Substitution series in an antibody Fv against a MIP18 family-like domain-containing protein

The target was a MIP18 family-like domain-containing protein from Bacteroidota.

Target sequence: MIVSLTDPYSAEKIKAQQALFKVIDPELFVNVVDLGLIYNVAFDKDDLIEVTMTLSTPHCPMGEAITNGVHNALEAVFPDRKVVIDLVFDPPWGYDMLTPEGKEQLGV

Starting Fv, with the heavy chain (HC) and light chain (LC) each numbered sequentially: VH: QVQLVQSGAEVKKPGASVKVSCKASGYTFTDYDIHWVRQAPGQGLEWMGYIMPEDGKTKYNEKFRGKATMTSDTSASTAYMELSSLRSDDTAVYYCARPKKGLLAFAYWGQGTTVTVSS VL: DIVMTQSPSTLSASVGDRVTITCKASQDILKELAWYQQKPGKAPKLLISDASSLLSGVPSRFSGSGSGTEFTLTISSLQPDDFATYFCQQTFLVPYTFGQGTKLEIK

Folding the sequences together gives this model.
Amino acid sequence: MIVSLTDPYSAEKIKAQQALFKVIDPELFVNVVDLGLIYNVAFDKDDLIEVTMTLSTPHCPMGEAITNGVHNALEAVFPDRKVVIDLVFDPPWGYDMLTPEGKEQLGV
Amino acid sequence: QVQLVQSGAEVKKPGASVKVSCKASGYTFTDYDIHWVRQAPGQGLEWMGYIMPEDGKTKYNEKFRGKATMTSDTSASTAYMELSSLRSDDTAVYYCARPKKGLLAFAYWGQGTTVTVSS
Amino acid sequence: DIVMTQSPSTLSASVGDRVTITCKASQDILKELAWYQQKPGKAPKLLISDASSLLSGVPSRFSGSGSGTEFTLTISSLQPDDFATYFCQQTFLVPYTFGQGTKLEIK
């Protein structure tokens, strides 16, 4: 997840990213941001946050825990916005999506 | 009062296309997405996607990507949905709908547009 | 996609009855569920959002409950105007998905 300084919602997206660092994949023990699972967080509607995200596989056994964690973390910091999850598998997730910290934590 | 008024019923042959309109009134058109929902005869409801009139961005249910094209005309306060390469299983009532402020659920609905595809 | 399963598919009841319709999600959707009423030839009407929040103008005999995977819509004393088809909808995860509907018929 990359936030442009010219994005009109850059402040909201940074705040969202800070909250999402606290959401841990319970199998890998790495946060969802460092795993590269968050593709976009949209604030285009004043009363909505739309999260485009993936999982390491389409059948990830931790998928419900991760998506619920993302939803709850964002609702906690943006109580005036509804959160909806757009779970996608294109592009497929791979190790190239990990942050440098995520790669270090996973030993790749 | 928020009102969504859709274009009239259409009868089409397989292979044709159809463009359904949804004219909005009673609110600032660019403030809310317009969603499209279909209901086949005797069937439940299927969410097709939305368009954001402010910037023209769309989100599609992947089932309808390539079948449906959603557009809007902000000067006319009107959303459109075009269905291409029509087949008999595209026969349905198509609704436009809008959420209420602070909700994801659809508080406002158009009257529906019946599209019948038959040879 | 999240599958929403309603039960029963058809319910016959009399005016004054208490009726309950259930909706089950194929995964945890927290409280992100809405209920709609639809009469023949009409668009759906939103009754309840966020599992239990009654929309303004909806009669207080309607109530919703549940969280996670199981949700109920209750009509405490059925009125003639309540004979319709009822749909649940999850709003947790795109694509939004609806239950197959429950037709409430007069006995």

All structures and binding outcomes below were computed, and none rests on an experimental measurement.

(1) LC Leu93Met replaced a CDR-L3 leucine that rested against Ile85 in a target strand. The predicted effect on binding was a large improvement, and the candidate became the parent sequence. The methionine retained target Ile85 and also reached Leu87 and the helix residue Thr67, suggesting that a longer, flexible side chain better filled the space between strand and helix. Elsewhere, HC Lys59 gained a salt bridge to target Glu50, and LC Phe92 packed against target Ile85.

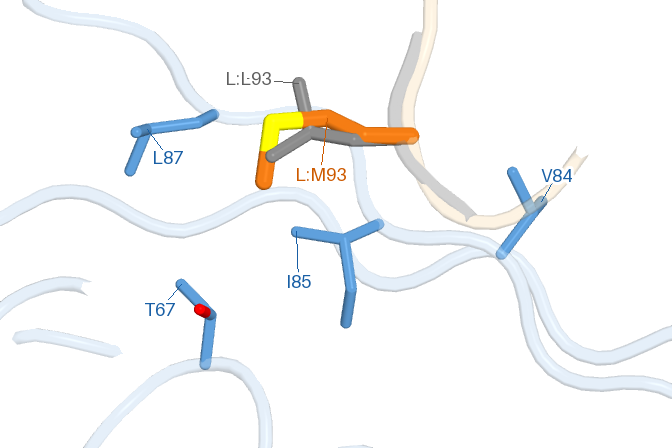
LC Leu93Met, with the old side chain in gray, the new one in orange, and target Thr67, Val84, Ile85 and Leu87 in blue. In every panel, a dashed line is a polar contact in that particular model; the text goes by what most predictions agree on, which may be fewer bonds.

(2) LC Phe92His altered a CDR-L3 ring that contacted target Thr67, Asn68, His71 and Ile85. All told, this variant was predicted to bind far more weakly than the parent sequence. The histidine kept the target His71 contact and a backbone hydrogen bond to Ile85, but exchanged the remaining packing for a hydrogen bond to Asn68. LC Lys31 also lost its salt bridge to target Glu75. The smaller, more polar ring probably covered this surface less well.

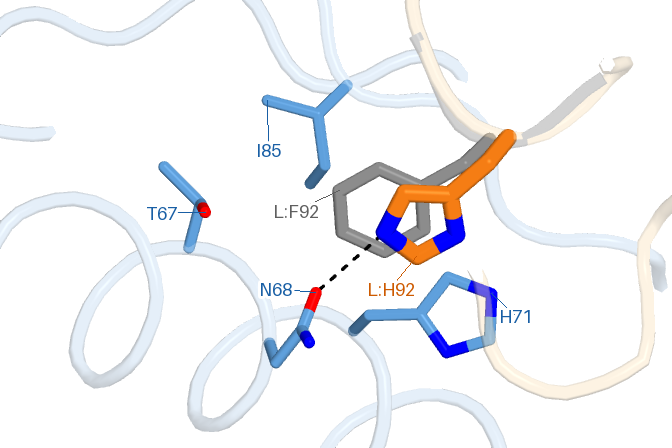
LC Phe92His beside target Thr67, Asn68, His71 and Ile85.

(3) HC Gly102Val added a side chain to a CDR-H3 residue whose backbone hydrogen-bonded to Asp47 in a target loop. Following this substitution, the target was expected to be bound far less well than by the parent sequence. The hydrogen bond survived and HC Leu104 gained contact with target Val84, so the contacts did not explain the decline. The CDR may require a backbone conformation that glycine adopts more easily than valine.

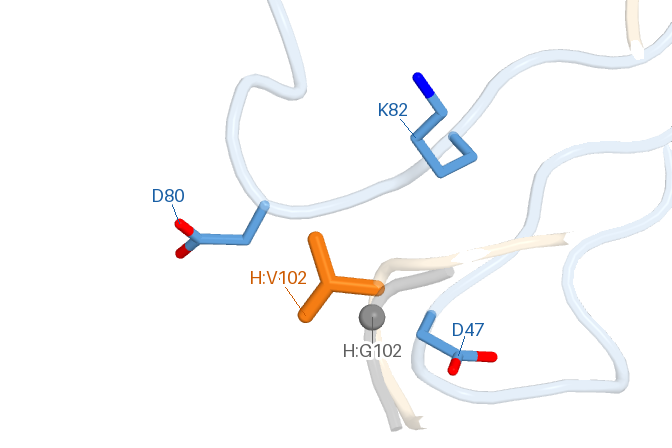
HC Gly102Val with target Asp47, Asp80 and Lys82.

(4) HC Lys59Tyr removed a CDR-H2 lysine that formed salt bridges with the target strand residues Glu50 and Asp86. The model indicated impaired binding, and the parent sequence was retained. The Fv adopted a different pose, in which the tyrosine only grazed target Pro79. Loss of the positive charge plausibly removed an anchor for the original orientation.

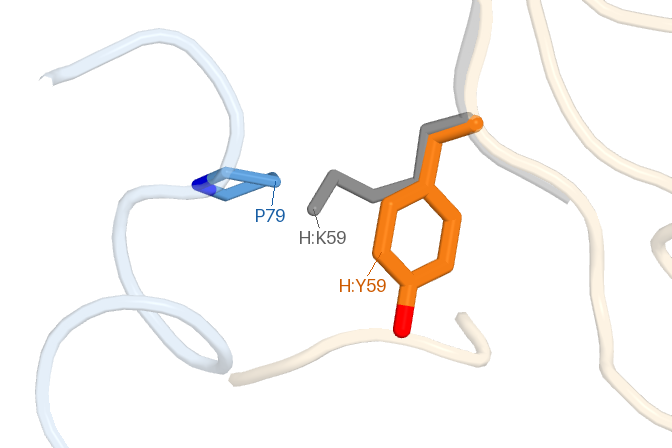
HC Lys59Tyr near target Pro79, with the previous Fv superimposed on the new pose.

(5) LC Asp28Tyr changed a CDR-L1 aspartate that packed against and hydrogen-bonded to target Asn68, while its backbone bonded to Glu64 in the same helix. The computed result was a large impairment of binding relative to the parent sequence. Only the backbone bond remained, suggesting that the bulky ring could not reproduce the close polar fit of the short carboxylate.

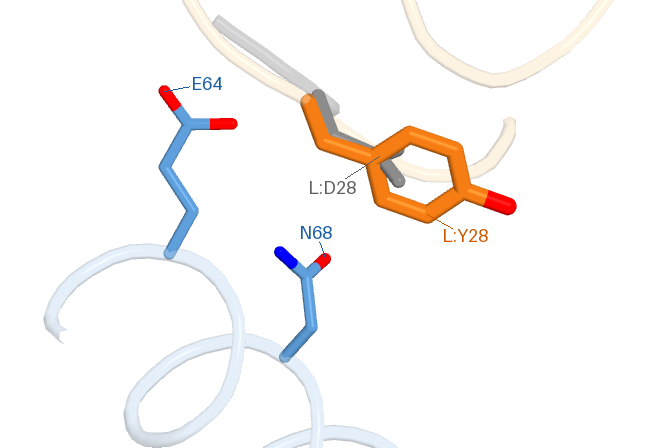
LC Asp28Tyr with target Glu64 and Asn68.

(6) HC Leu104Trp enlarged a CDR-H3 residue lying against the target strand residues Leu48 and Lys82. Overall, the candidate was predicted to bind more weakly than the parent sequence. The tryptophan kept both contacts and added target Lys45 and Val84, so lost contacts were not the explanation. The indole may have been too large to sit comfortably at this site.

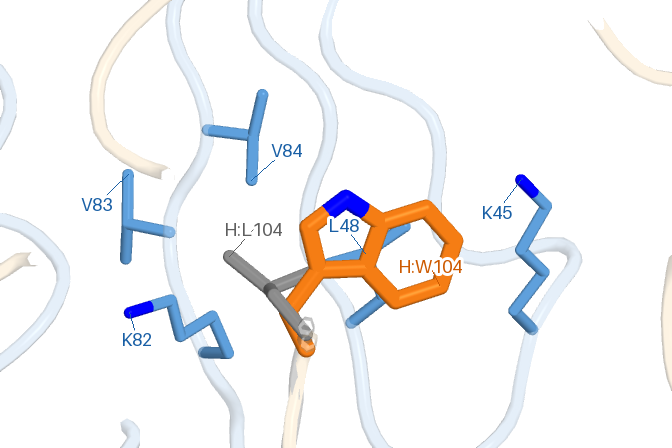
HC Leu104Trp among target Lys45, Leu48, Lys82, Val83 and Val84.

(7) LC Val94Ile lengthened a CDR-L3 residue whose only steady contact in the parent sequence was a backbone-to-backbone hydrogen bond with target Ile85. After this change, the target was expected to be bound better, and the candidate became the new parent sequence. The isoleucine preserved that bond and packed against target Glu50, Val84 and Asp86. Its additional carbon probably brought the side chain within reach of the strand surface.

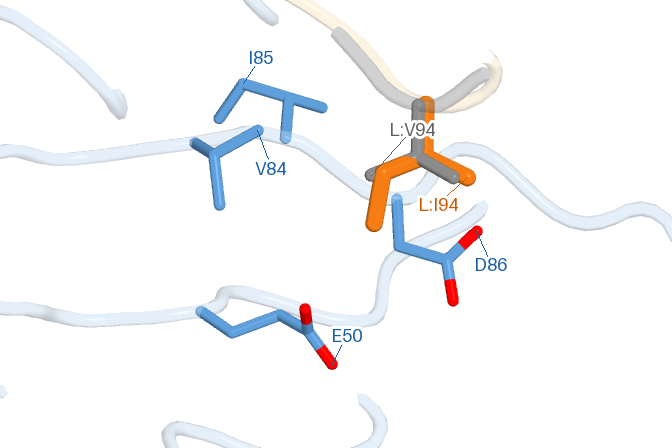
LC Val94Ile with target Glu50, Val84, Ile85 and Asp86.

(8) HC Leu104Ile moved the branch point of the side chain that contacted target Leu48 and Lys82. Modelling returned essentially unaltered binding, and the substitution was not carried forward. The isoleucine touched the same residues, consistent with aliphatic side chains of this size being interchangeable here. Elsewhere, HC Tyr50 gained a hydrogen bond to target Lys45, while LC Glu32 lost its packing against target His71.

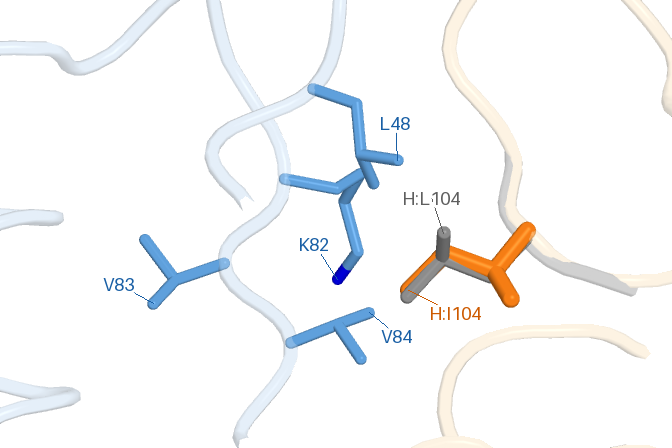
HC Leu104Ile beside target Leu48, Lys82, Val83 and Val84.

(9) HC Lys59His replaced the lysine that paired with target Glu50 and Asp86 and also lay against the latter. The prediction was an impairment of binding, leaving the parent sequence in place. The histidine made only marginal contact with either carboxylate. Being shorter and mostly uncharged at neutral pH, it was presumably unable to maintain the salt bridges.

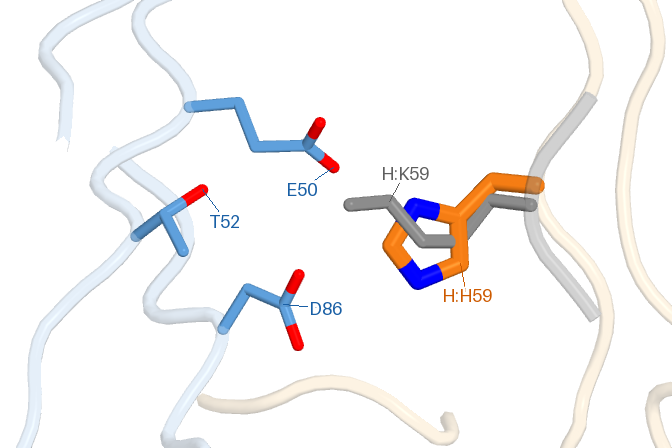
HC Lys59His with target Glu50, Thr52 and Asp86.

(10) HC Lys59Asn placed a neutral amide at the same position, where lysine bridged target Glu50 and Asp86. In sum, this variant was computed to bind far more weakly than the parent sequence. The asparagine had no persistent target contact, and packing was also lost between LC Glu32 and target His71 and between LC Ile94 and target Glu50. Together with the tyrosine and histidine variants, this pointed to a need for a long, positively charged side chain.

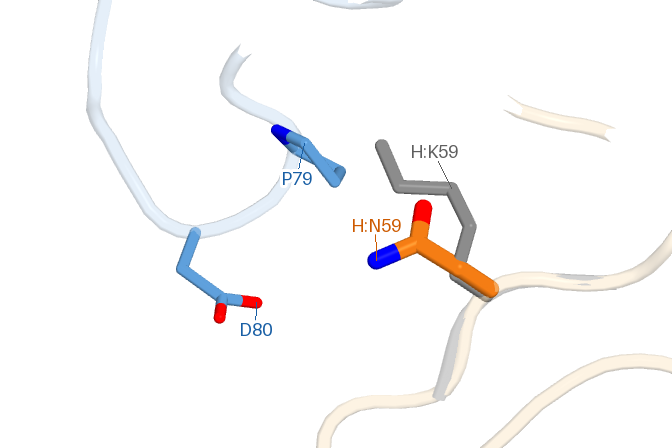
HC Lys59Asn with target Pro79 and Asp80, the previous Fv being overlaid on the new pose.

(11) LC Phe92His was tested again, now alongside LC Ile94, with the phenylalanine still contacting target Thr67, Asn68, His71 and Ile85. Following the substitution, the target was predicted to be bound far worse than by the parent sequence. The histidine again hydrogen-bonded to target Asn68 and packed only against His71. LC Met93 lost contact with target Thr67, and LC Glu32 lost its salt bridge to target Lys82, suggesting that the phenyl ring also supported neighboring interactions.

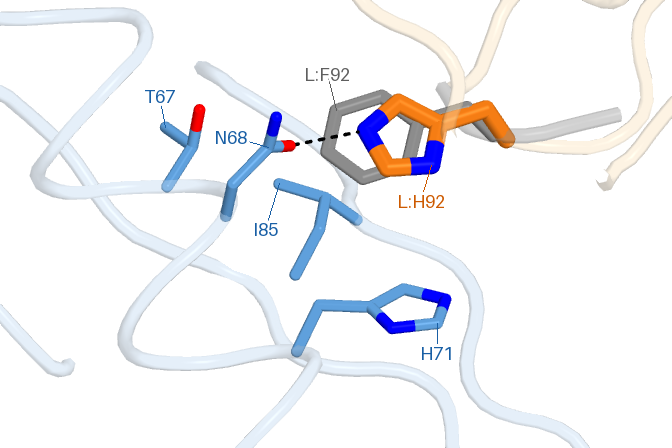
LC Phe92His in the LC Ile94 background, with target Thr67, Asn68, His71 and Ile85.

(12) LC Gln27Phe exchanged a CDR-L1 glutamine that lay against target Glu64. The model indicated improved binding, and this candidate became the parent sequence. The phenylalanine covered both target Gly63 and Glu64, probably because a flat ring can approach a helix closely where glycine leaves it exposed. Adjacent LC Asp28 gained packing against target Glu64 and now bonded to target Asn68 through its backbone instead of its side chain.

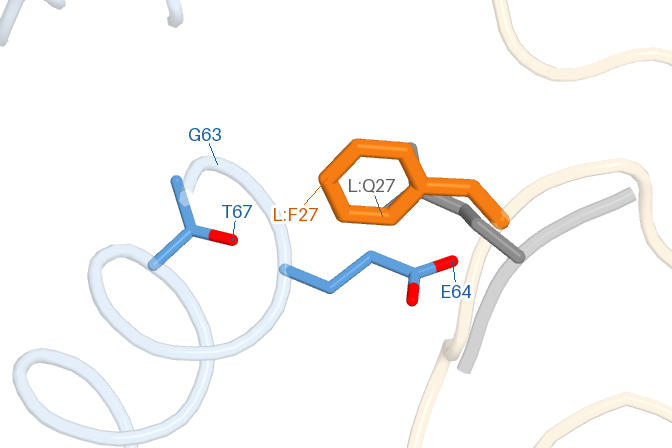
LC Gln27Phe beside target Gly63, Glu64 and Thr67.

(13) LC Phe92Gln put a flexible amide in place of the ring that spanned target Thr67, Asn68, His71 and Ile85. The modelled effect was impaired binding, and the substitution was not kept. The glutamine hydrogen-bonded to target Asn68 and His71 and retained the backbone bond to Ile85, but packed only against His71. As with histidine, new polar bonds apparently did not compensate for the lost nonpolar contact.

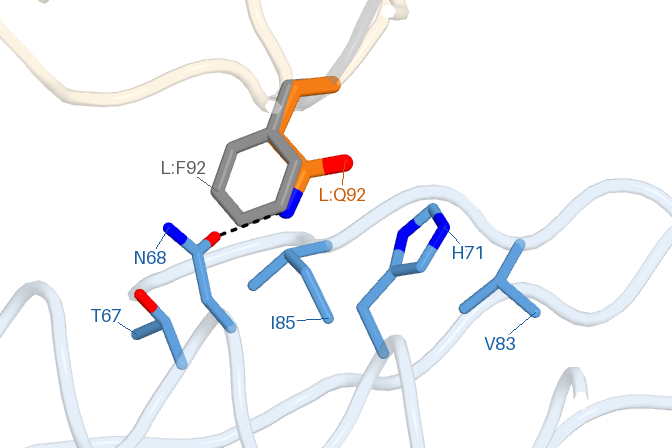
LC Phe92Gln with target Thr67, Asn68, His71, Val83 and Ile85.

(14) HC Asp55Gly removed a CDR-H2 carboxylate that sat near the like-charged target loop residue Asp44. On balance, the variant was predicted to bind about as strongly as the parent sequence, which was retained. The glycine made no stable target contact, while HC Lys57 gained a salt bridge to target Glu50. The repulsion may have been weak, or its relief offset by greater loop flexibility.

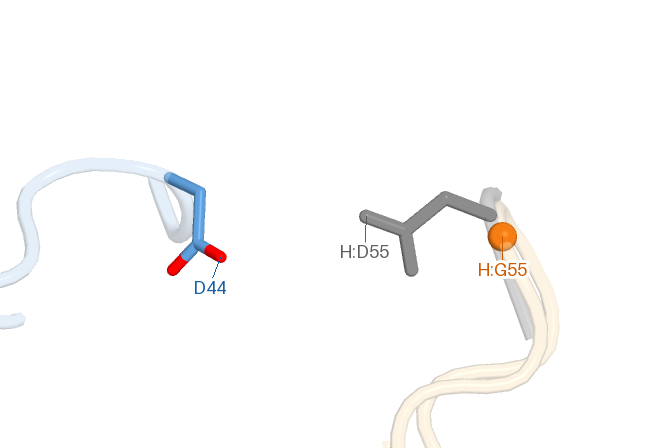
HC Asp55Gly near target Asp44.

(15) LC Phe27Tyr added a hydroxyl to the ring covering target Gly63 and Glu64. With this change, the target was expected to be bound about as well as by the parent sequence, and phenylalanine was kept. The tyrosine packed against target Glu64 and hydrogen-bonded to Thr67 and to the backbone of Gly63 and Glu64. These bonds may have only repaid the cost of removing water from the hydroxyl.

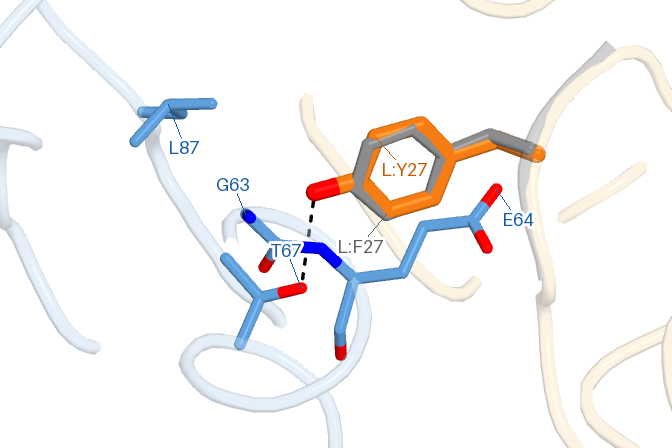
LC Phe27Tyr with target Gly63, Glu64, Thr67 and Leu87.

(16) LC Ile94Leu reshaped a residue that contacted target Glu50 and Asp86 and shared a backbone hydrogen bond with Ile85. The calculation gave essentially unchanged binding, so the parent sequence stood. The leucine kept the backbone bond and the target Asp86 contact, and touched Val84 in place of Glu50. Either isomer appeared large enough to reach the strand surface.

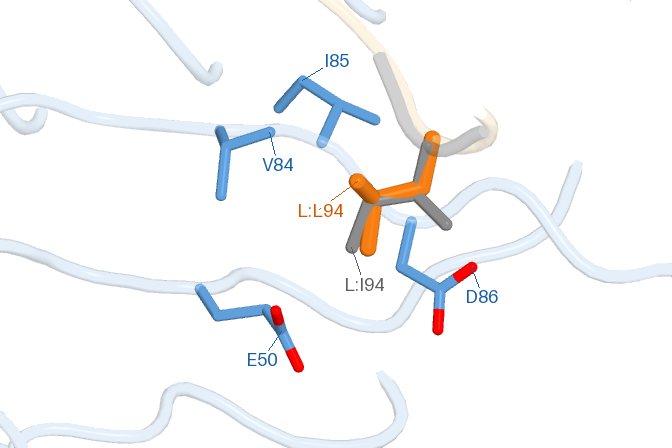
LC Ile94Leu beside target Glu50, Val84, Ile85 and Asp86.

(17) LC Tyr96Arg replaced a CDR-L3 tyrosine that rested on target Val84. The predicted effect on binding was roughly neutral, and the substitution was not adopted. The arginine scarcely reached target Val84, and LC Lys31 lost its salt bridge to target Glu75, suggesting that neither contact contributed much.

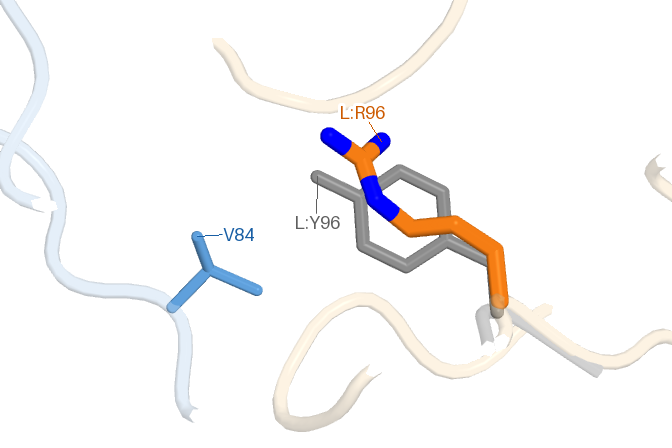
LC Tyr96Arg with target Val84.

The best design overall carried LC Gln27Phe, LC Leu93Met and LC Val94Ile. It was predicted to bind far better than the starting Fv, and its interface was modelled with confidence.

Final Fv: VH: QVQLVQSGAEVKKPGASVKVSCKASGYTFTDYDIHWVRQAPGQGLEWMGYIMPEDGKTKYNEKFRGKATMTSDTSASTAYMELSSLRSDDTAVYYCARPKKGLLAFAYWGQGTTVTVSS VL: DIVMTQSPSTLSASVGDRVTITCKASFDILKELAWYQQKPGKAPKLLISDASSLLSGVPSRFSGSGSGTEFTLTISSLQPDDFATYFCQQTFMIPYTFGQGTKLEIK

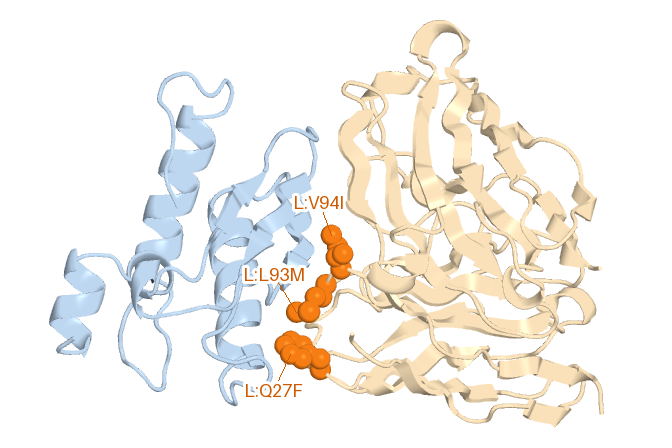
The final complex, with the target in pale blue, the Fv in pale orange, and side chains that differ from the start as orange spheres.

The predictions favored a binder whose CDR-L3 backbone hydrogen-bonded to target Ile85 while nonpolar side chains covered the adjoining helix and strands. This meant phenylalanine at LC 92, methionine at LC 93, and isoleucine or leucine at LC 94. Along the target helix, they favored an aromatic ring at LC 27, next to target Gly63 and Glu64, and aspartate over tyrosine at LC 28, next to target Asn68. On the heavy chain, they favored lysine at HC 59 to pair with target Glu50 and Asp86, glycine at HC 102, and a medium-sized aliphatic residue at HC 104.

The substitutions tested at HC 55 and LC 96 made little predicted difference. The predictions disfavored polar replacements at LC 92, uncharged residues at HC 59, and added bulk at LC 28, HC 102 or HC 104, even where such changes created new contacts.